The starting design was a 73-residue helical minibinder that lay with its N-terminal loop and first two helices against a DUF4178 domain-containing protein from Eubacteriales.

Target sequence: MQKLIDSLTENKKVNIKGKDYYVKSKVLYTIEEDKSVYYFKYELSENLNMIIIPDDDLLYIGKVVNDLDWKRISENEIQYNGEIYHKTGGGHQIISKIEFGNEEEVEGKCIFEDYECLNHIISIGVLTEKNIRADLYAEIIQKEDIIF

Starting design: GNPLMTLEEVRKVFEKYMAKLKKIRSTEEVEAARRFFERLEARAKRGVKKGKFGEDEYEDLKRQMKYEVKKVQ

Structure prediction before any mutation:
Amino acid sequence: MQKLIDSLTENKKVNIKGKDYYVKSKVLYTIEEDKSVYYFKYELSENLNMIIIPDDDLLYIGKVVNDLDWKRISENEIQYNGEIYHKTGGGHQIISKIEFGNEEEVEGKCIFEDYECLNHIISIGVLTEKNIRADLYAEIIQKEDIIF
Amino acid sequence: GNPLMTLEEVRKVFEKYMAKLKKIRSTEEVEAARRFFERLEARAKRGVKKGKFGEDEYEDLKRQMKYEVKKVQ
């Protein structure tokens, strides 16, 4: 995982599952509730987001959507597109370091909850500075899906 | 990112997915389940490192998860 993180530099071309993208930003995040939690978020071309959580060996890609039609079924479960997602995380996201990218465009503070099924993640988020809901619908991928 | 899961949260998620996988599934789905359980194990291990639960409790859960995954194959 660290080799991938270090290789994704500004304007690097990366092939993901047969399609080329370009790396536009890299930001290191933590959460207020537990600063030992950390993850990287990359913005790629075509508004694709890539998230790497090294401690979980977790890599996922997706786009922010305004109206993801998920439905809550319990405190810790949501349903989307026939799948039940279980809560695996949440908290107050804060920026630890902007490695590169436009400071005005990178994601700032938000309150979020992460929900997982086998192959997908839904991150439900509210950008606290703007009070704007921003959901991420993402596919879990493997390092082998990425050529760089 | 995600905060730490409690041991009970890990166990609950594991049990729900095992019940779903006891039906006959494709090889691709079995591999995705194996990778998913490896993620759950990593999260539980972080909980042990942070003192949220004991190492014996973690080893019991790890053993149970490995056993149940083998039975699906």

The binder's loop ran along the target strand at T88 to G90. Helix 1 covered target H86 and L118, while helix 2 presented R39, R43 and R46 to an acidic patch formed by target D55, D56 and E116. All structures and changes in binding described here were computed, and none was checked by experiment. Each mutant was compared with the baseline, the best design up to that point, and all replacements were in the binder.

## Mutant 1: N2S and K16Y

With N2S and K16Y, predicted binding was stronger. In the loop, S2 kept the hydrogen bond that N2 had made to target D56. In helix 1, Y16 gave up the lysine's salt bridge to target E77 but packed on I84 as well as H86. The ring may have covered this surface better, although the replacements were not tested separately. Both entered the baseline.

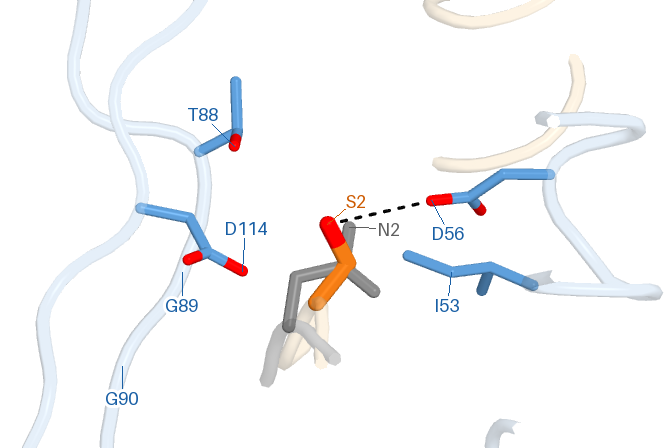
N2S near target D56, G90 and D114, with the old side chain in gray, the new one in orange and target residues in blue. Here and below, any dashes link polar atoms that lie close in one sampled model; the text counts only contacts that most of the models share.

## Mutant 2: G1N and F36L

G1N with F36L gave a large predicted gain, and both were retained. N1, like the glycine, only grazed the target, but the loop rearranged: P3 left target G89 and G90, and S2 formed a backbone hydrogen bond with G90. In helix 2, F36 had lain against target E116, C117 and L118, whereas the smaller leucine packed on L118 alone. Binder Y17 moved its hydrogen bond from the backbone of target I84 to that of L118, and binder E9 gained one to N76. Either replacement could have driven the gain.

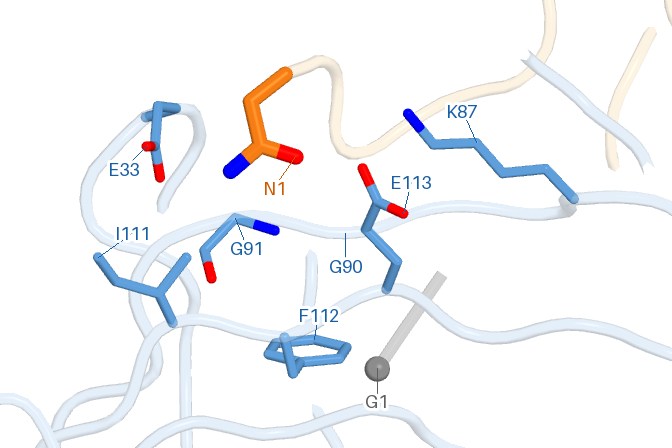
G1N near target K87, G90 and F112, with the old binder laid onto the new pose.

## Mutant 3: M5E and R35T

The combination of M5E and R35T scored far below the baseline. Glutamate lost the methionine's packing on target T88, and the short threonine in helix 2 scarcely reached Q142, on which R35 had rested. The backbone bond between binder S2 and target G90 also disappeared. Any of these losses may have contributed, and the pair was dropped.

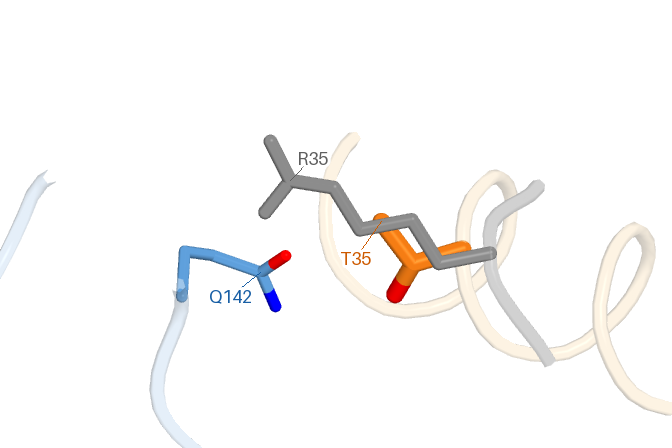
R35T beside target Q142.

## Mutant 4: A33V and A42I

The calculation favored A33V with A42I, and both joined the baseline. These helix 2 alanines had hardly touched the target. V33 now packed on target L118 and I42 on D56, while binder E29, R39 and R43 lost some packing on the same residues. The larger branched side chains plausibly filled space at the interface, though their separate shares were unknown.

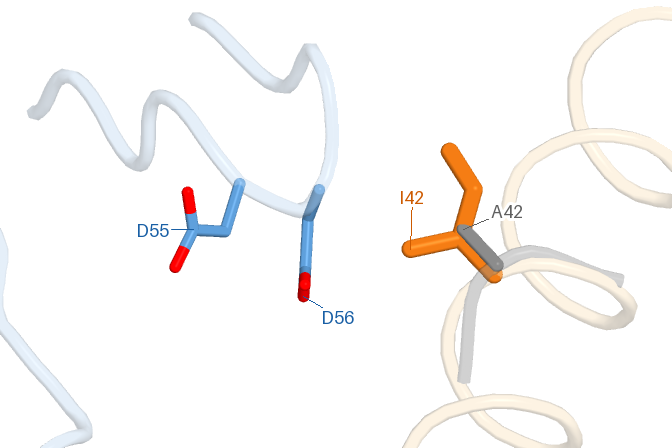
A42I beside target D55 and D56.

## Mutant 5: Y16H and R43H

Y16H and R43H together produced a large predicted loss and were discarded. H16 kept only marginal contact with target I84 and H86. H43 still packed on target T88 but lacked the arginine's salt bridges to D56 and E116. Histidine, shorter and mostly uncharged, was probably a poor partner for these acids, although the lost helix 1 packing could also have mattered.

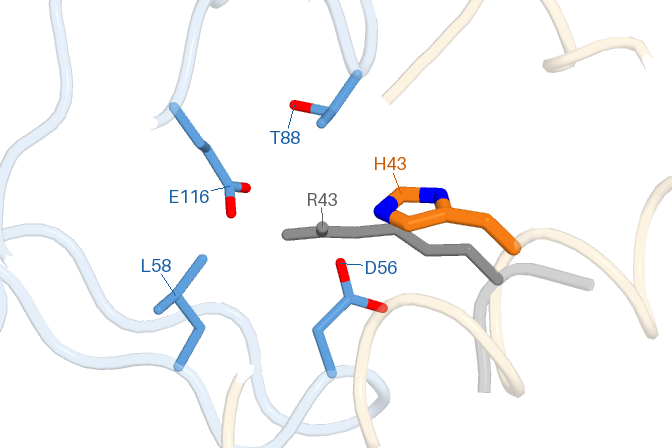
R43H among target D56, L58, T88 and E116.

## Mutant 6: L36V

L36V left predicted binding about the same. Valine packed on target L118 as leucine had, suggesting that either aliphatic side chain suited this hydrophobic contact. The baseline kept L36.

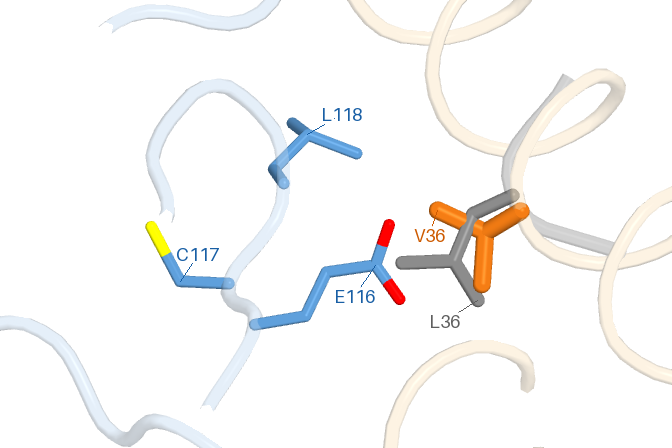
L36V beside target E116, C117 and L118.

## Mutant 7: R46K and Y67D

R46K with Y67D scored level with the baseline and was not adopted. Lysine preserved the positive charge and the salt bridge to target D56, and added packing on D55. Position 67, in helix 3, made no lasting target contact as either residue.

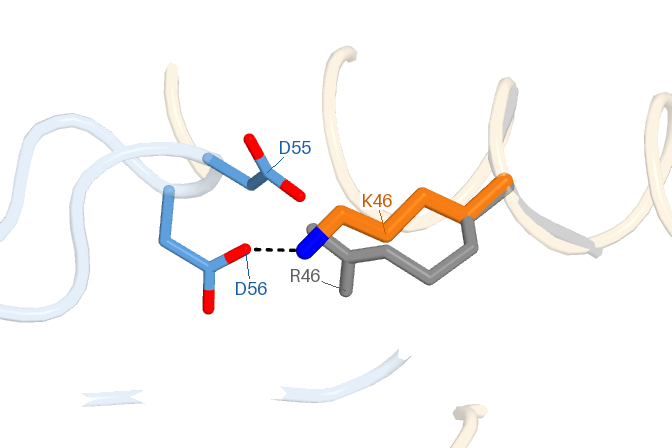
R46K beside target D55 and D56.

## Mutant 8: E9Q and R46Q

The calculation was essentially indifferent to E9Q with R46Q, so the baseline stood. Q9 in helix 1 still packed on target N76 but lost the hydrogen bond. Q46 exchanged the salt bridge to target D56 for a hydrogen bond, which suggested that a neutral polar partner could suffice there.

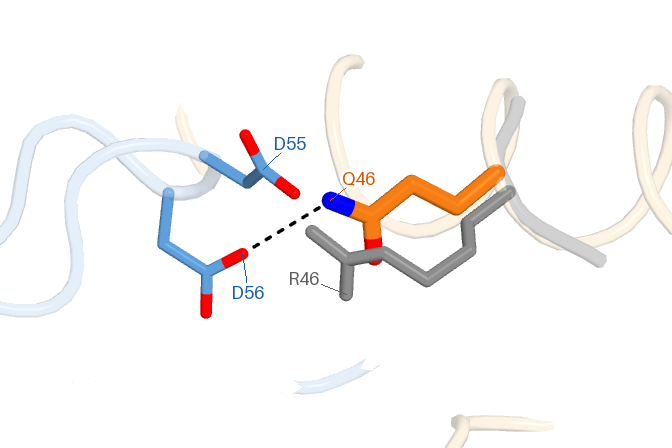
R46Q beside target D55 and D56.

## Mutant 9: R35Y

Predicted binding was weaker with R35Y, and arginine was kept. Both side chains packed on target Q142, so the contacts did not explain the loss. A flexible, positive side chain may have suited this acid-rich target better than a rigid ring.

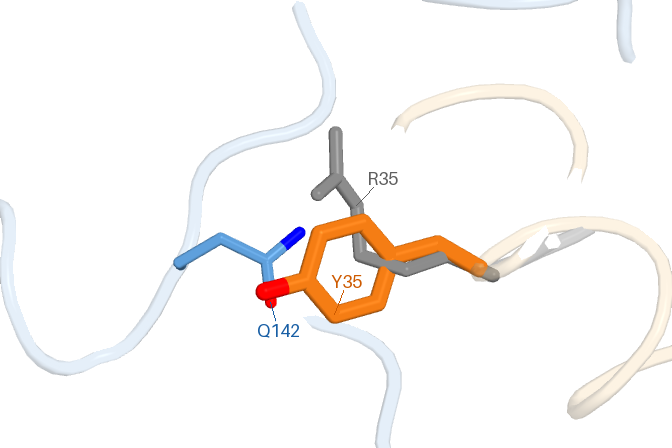
R35Y beside target Q142.

## Mutant 10: Y16L and V33T

Y16L with V33T was strongly disfavored by the calculation and was set aside. The mutant could not be placed reliably on the target, so its contacts were unknown. It removed the ring that had covered target I84 and H86 and put a hydroxyl where valine had met L118, and either change might have been responsible.

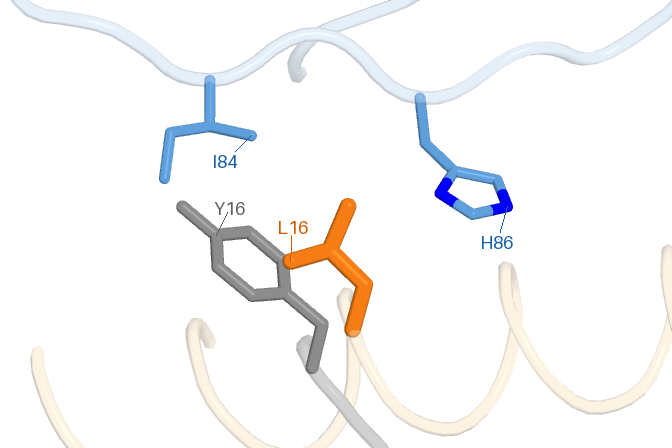
Y16L with target I84 and H86.

## Mutant 11: N1A and L36F

A large predicted loss followed N1A and L36F, and neither was kept. In the baseline model, N1 hydrogen-bonded to target K87 and the backbone of F112, and packed on G90. Alanine, lacking the amide, merely brushed V37, I53 and D56, and binder M5 lost its packing on T88. F36 again spread from target L118 onto E116 and C117. This mutant could not separate the loop's effect from the ring's.

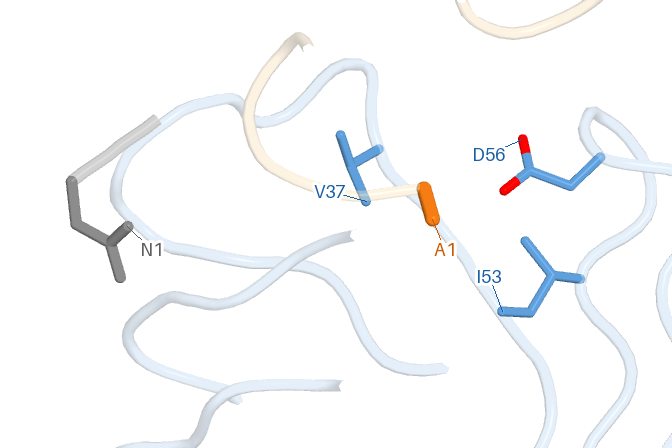
N1A near target V37, I53 and D56, with the old binder laid onto the new pose.

## Mutant 12: R39D

R39D alone made predicted binding much weaker and was rejected. R39, in helix 2, had packed on target L58 and formed a salt bridge with E116. No dependable pose emerged for the mutant. A short, negative side chain would be expected to lose both interactions and to repel the surrounding acids.

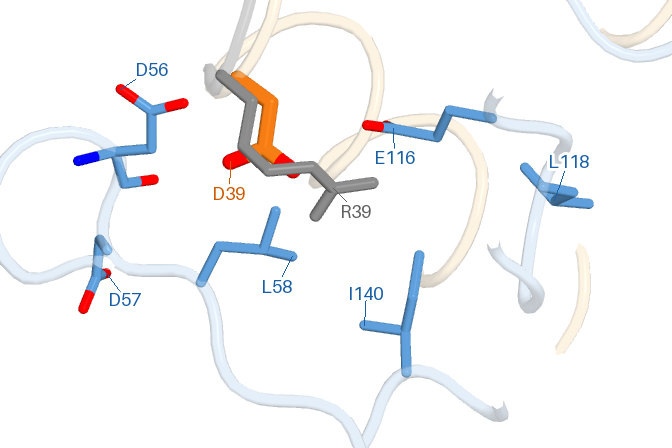
R39D near target D56, L58 and E116, with the mutant laid onto the earlier design's pose.

## Mutant 13: N1Y and R39L

N1Y with R39L also fell far below the baseline and was not carried forward. Its placement on the target was again uncertain. Leucine could not reproduce the salt bridge from R39 to target E116, and tyrosine replaced the small amide that had bonded to K87 and F112. The result was consistent with a need for arginine at 39 but did not isolate it.

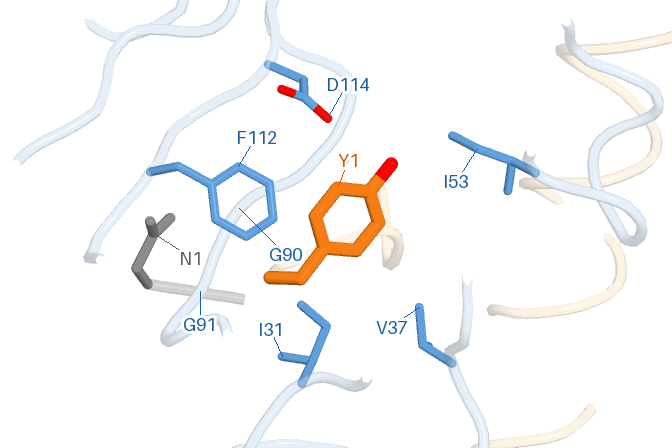
N1Y near target V37, G90 and F112, with the mutant laid onto the earlier design's pose.

## Mutant 14: Y16F and L36Y

The calculation strongly disfavored Y16F with L36Y, leaving the baseline unchanged. F16 preserved the tyrosine's packing on target I84 and H86. Y36 extended beyond target L118 to E116 and C117, as phenylalanine had. Crowding by this ring was a plausible cause, although a role for the missing hydroxyl at 16 was not excluded.

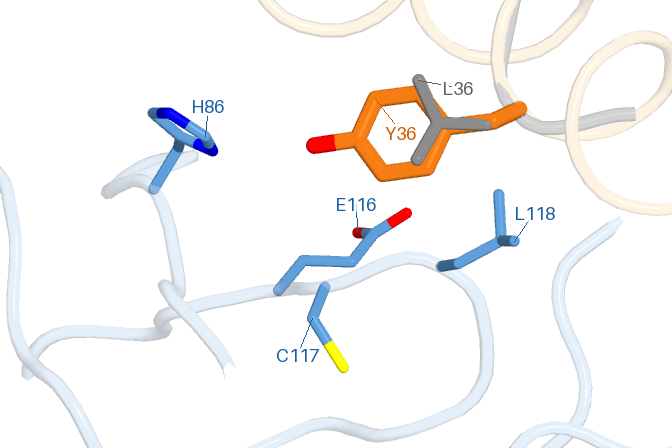
L36Y among target H86, E116, C117 and L118.

## Mutant 15: L36F

On its own, L36F gave a large predicted loss, so leucine stayed. The ring reached target E116 as well as L118, and binder Y17 lost its hydrogen bond to the L118 backbone. New contacts elsewhere, including Y17 on target H86, did not compensate. Together with the results for valine and tyrosine, this suggested that aromatic side chains were too bulky here and that F36L had contributed to the gain in mutant 2.

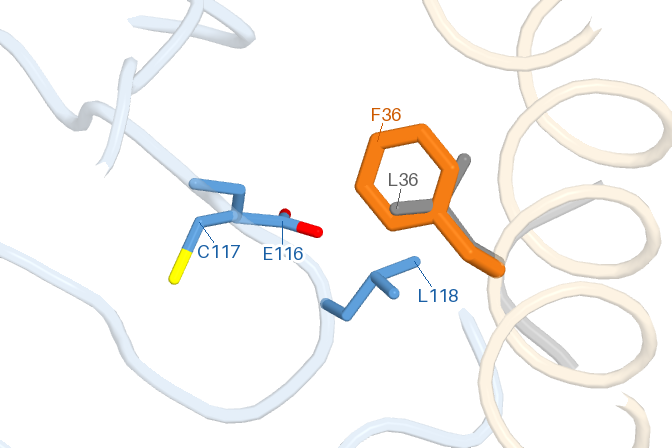
L36F beside target E116, C117 and L118.

## Mutant 16: G47L

G47L scored above the baseline and was adopted. Neither residue made steady target contact, so the effect was presumably indirect: leucine favors helix formation more than glycine and may have steadied helix 2. Elsewhere, binder P3 and L4 gained packing on target D34 and V37, respectively, while K50 lost its hydrogen bond to S36.

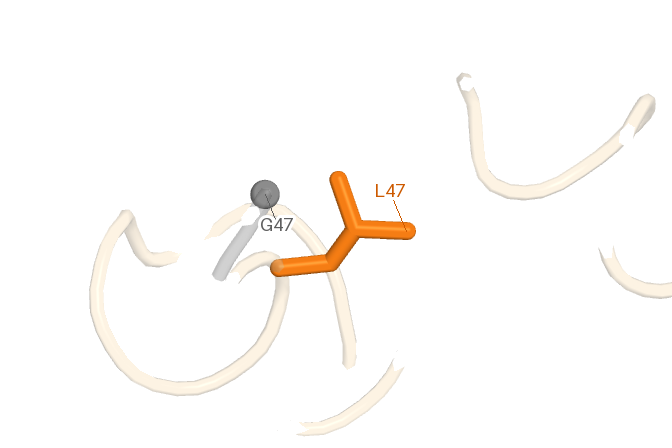
G47L, with no target residue close enough to be drawn.

## Mutant 17: Y17D and R39T

Predicted binding was far weaker with Y17D and R39T, and neither was retained. D17 still hydrogen-bonded to the backbone of target L118 but lost the ring's packing on that residue. T39 lay against target N119 and I140 instead of L58 and E116. The binder shifted, and its loop lost packing on target E33, D34 and V37, possibly because both helices had lost an anchor.

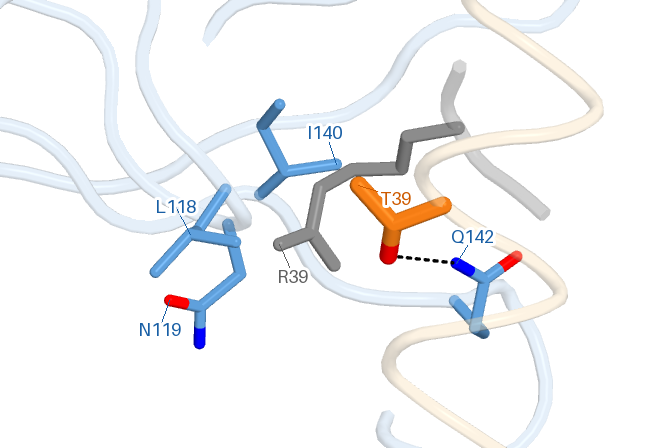
R39T near target L118, N119 and I140, with the old binder laid onto the new pose.

## Final design and target preferences

The best design was mutant 16, carrying G1N, N2S, K16Y, A33V, F36L, A42I and G47L. It scored far above the start, and its interface was modelled with confidence.

Final design: NSPLMTLEEVRKVFEYYMAKLKKIRSTEEVEAVRRLFERLEIRAKRLVKKGKFGEDEYEDLKRQMKYEVKKVQ

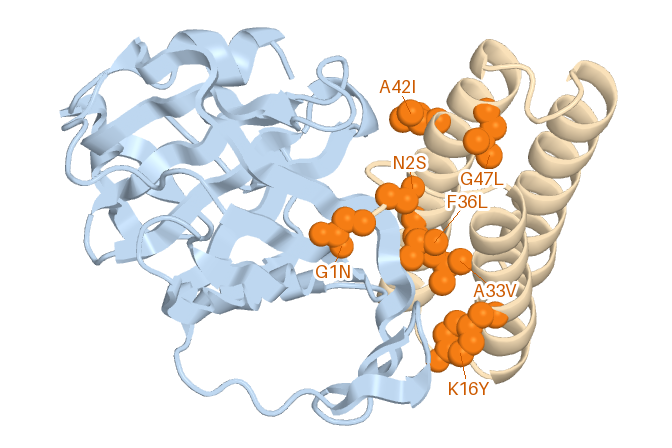
The final complex, with the target in pale blue, the binder in pale orange and side chains that differ from the start as orange spheres.

The predictions favored a close-fitting hydrophobic cluster around target L118, made of binder Y17, V33 and a leucine or valine at 36, with Y16 covering target I84 and H86. Toward the acidic patch they favored arginine at 39 and 43, with I42 alongside, whereas position 46 also tolerated lysine or glutamine. The favored loop had small polar residues at 1 and 2 near target G90, and M5 on T88. Arginine was preferred at 35, against target Q142, and leucine over glycine at 47.

Single replacements gave the firmest evidence on what to avoid: phenylalanine at 36, aspartate at 39 and tyrosine at 35. The preferences at 1, 2, 5, 16, 17, 33, 42 and 43 rested on paired replacements and were less certain. Overall, the calculations favored covering the target's hydrophobic patch without overfilling it and meeting its acids with long, positive side chains.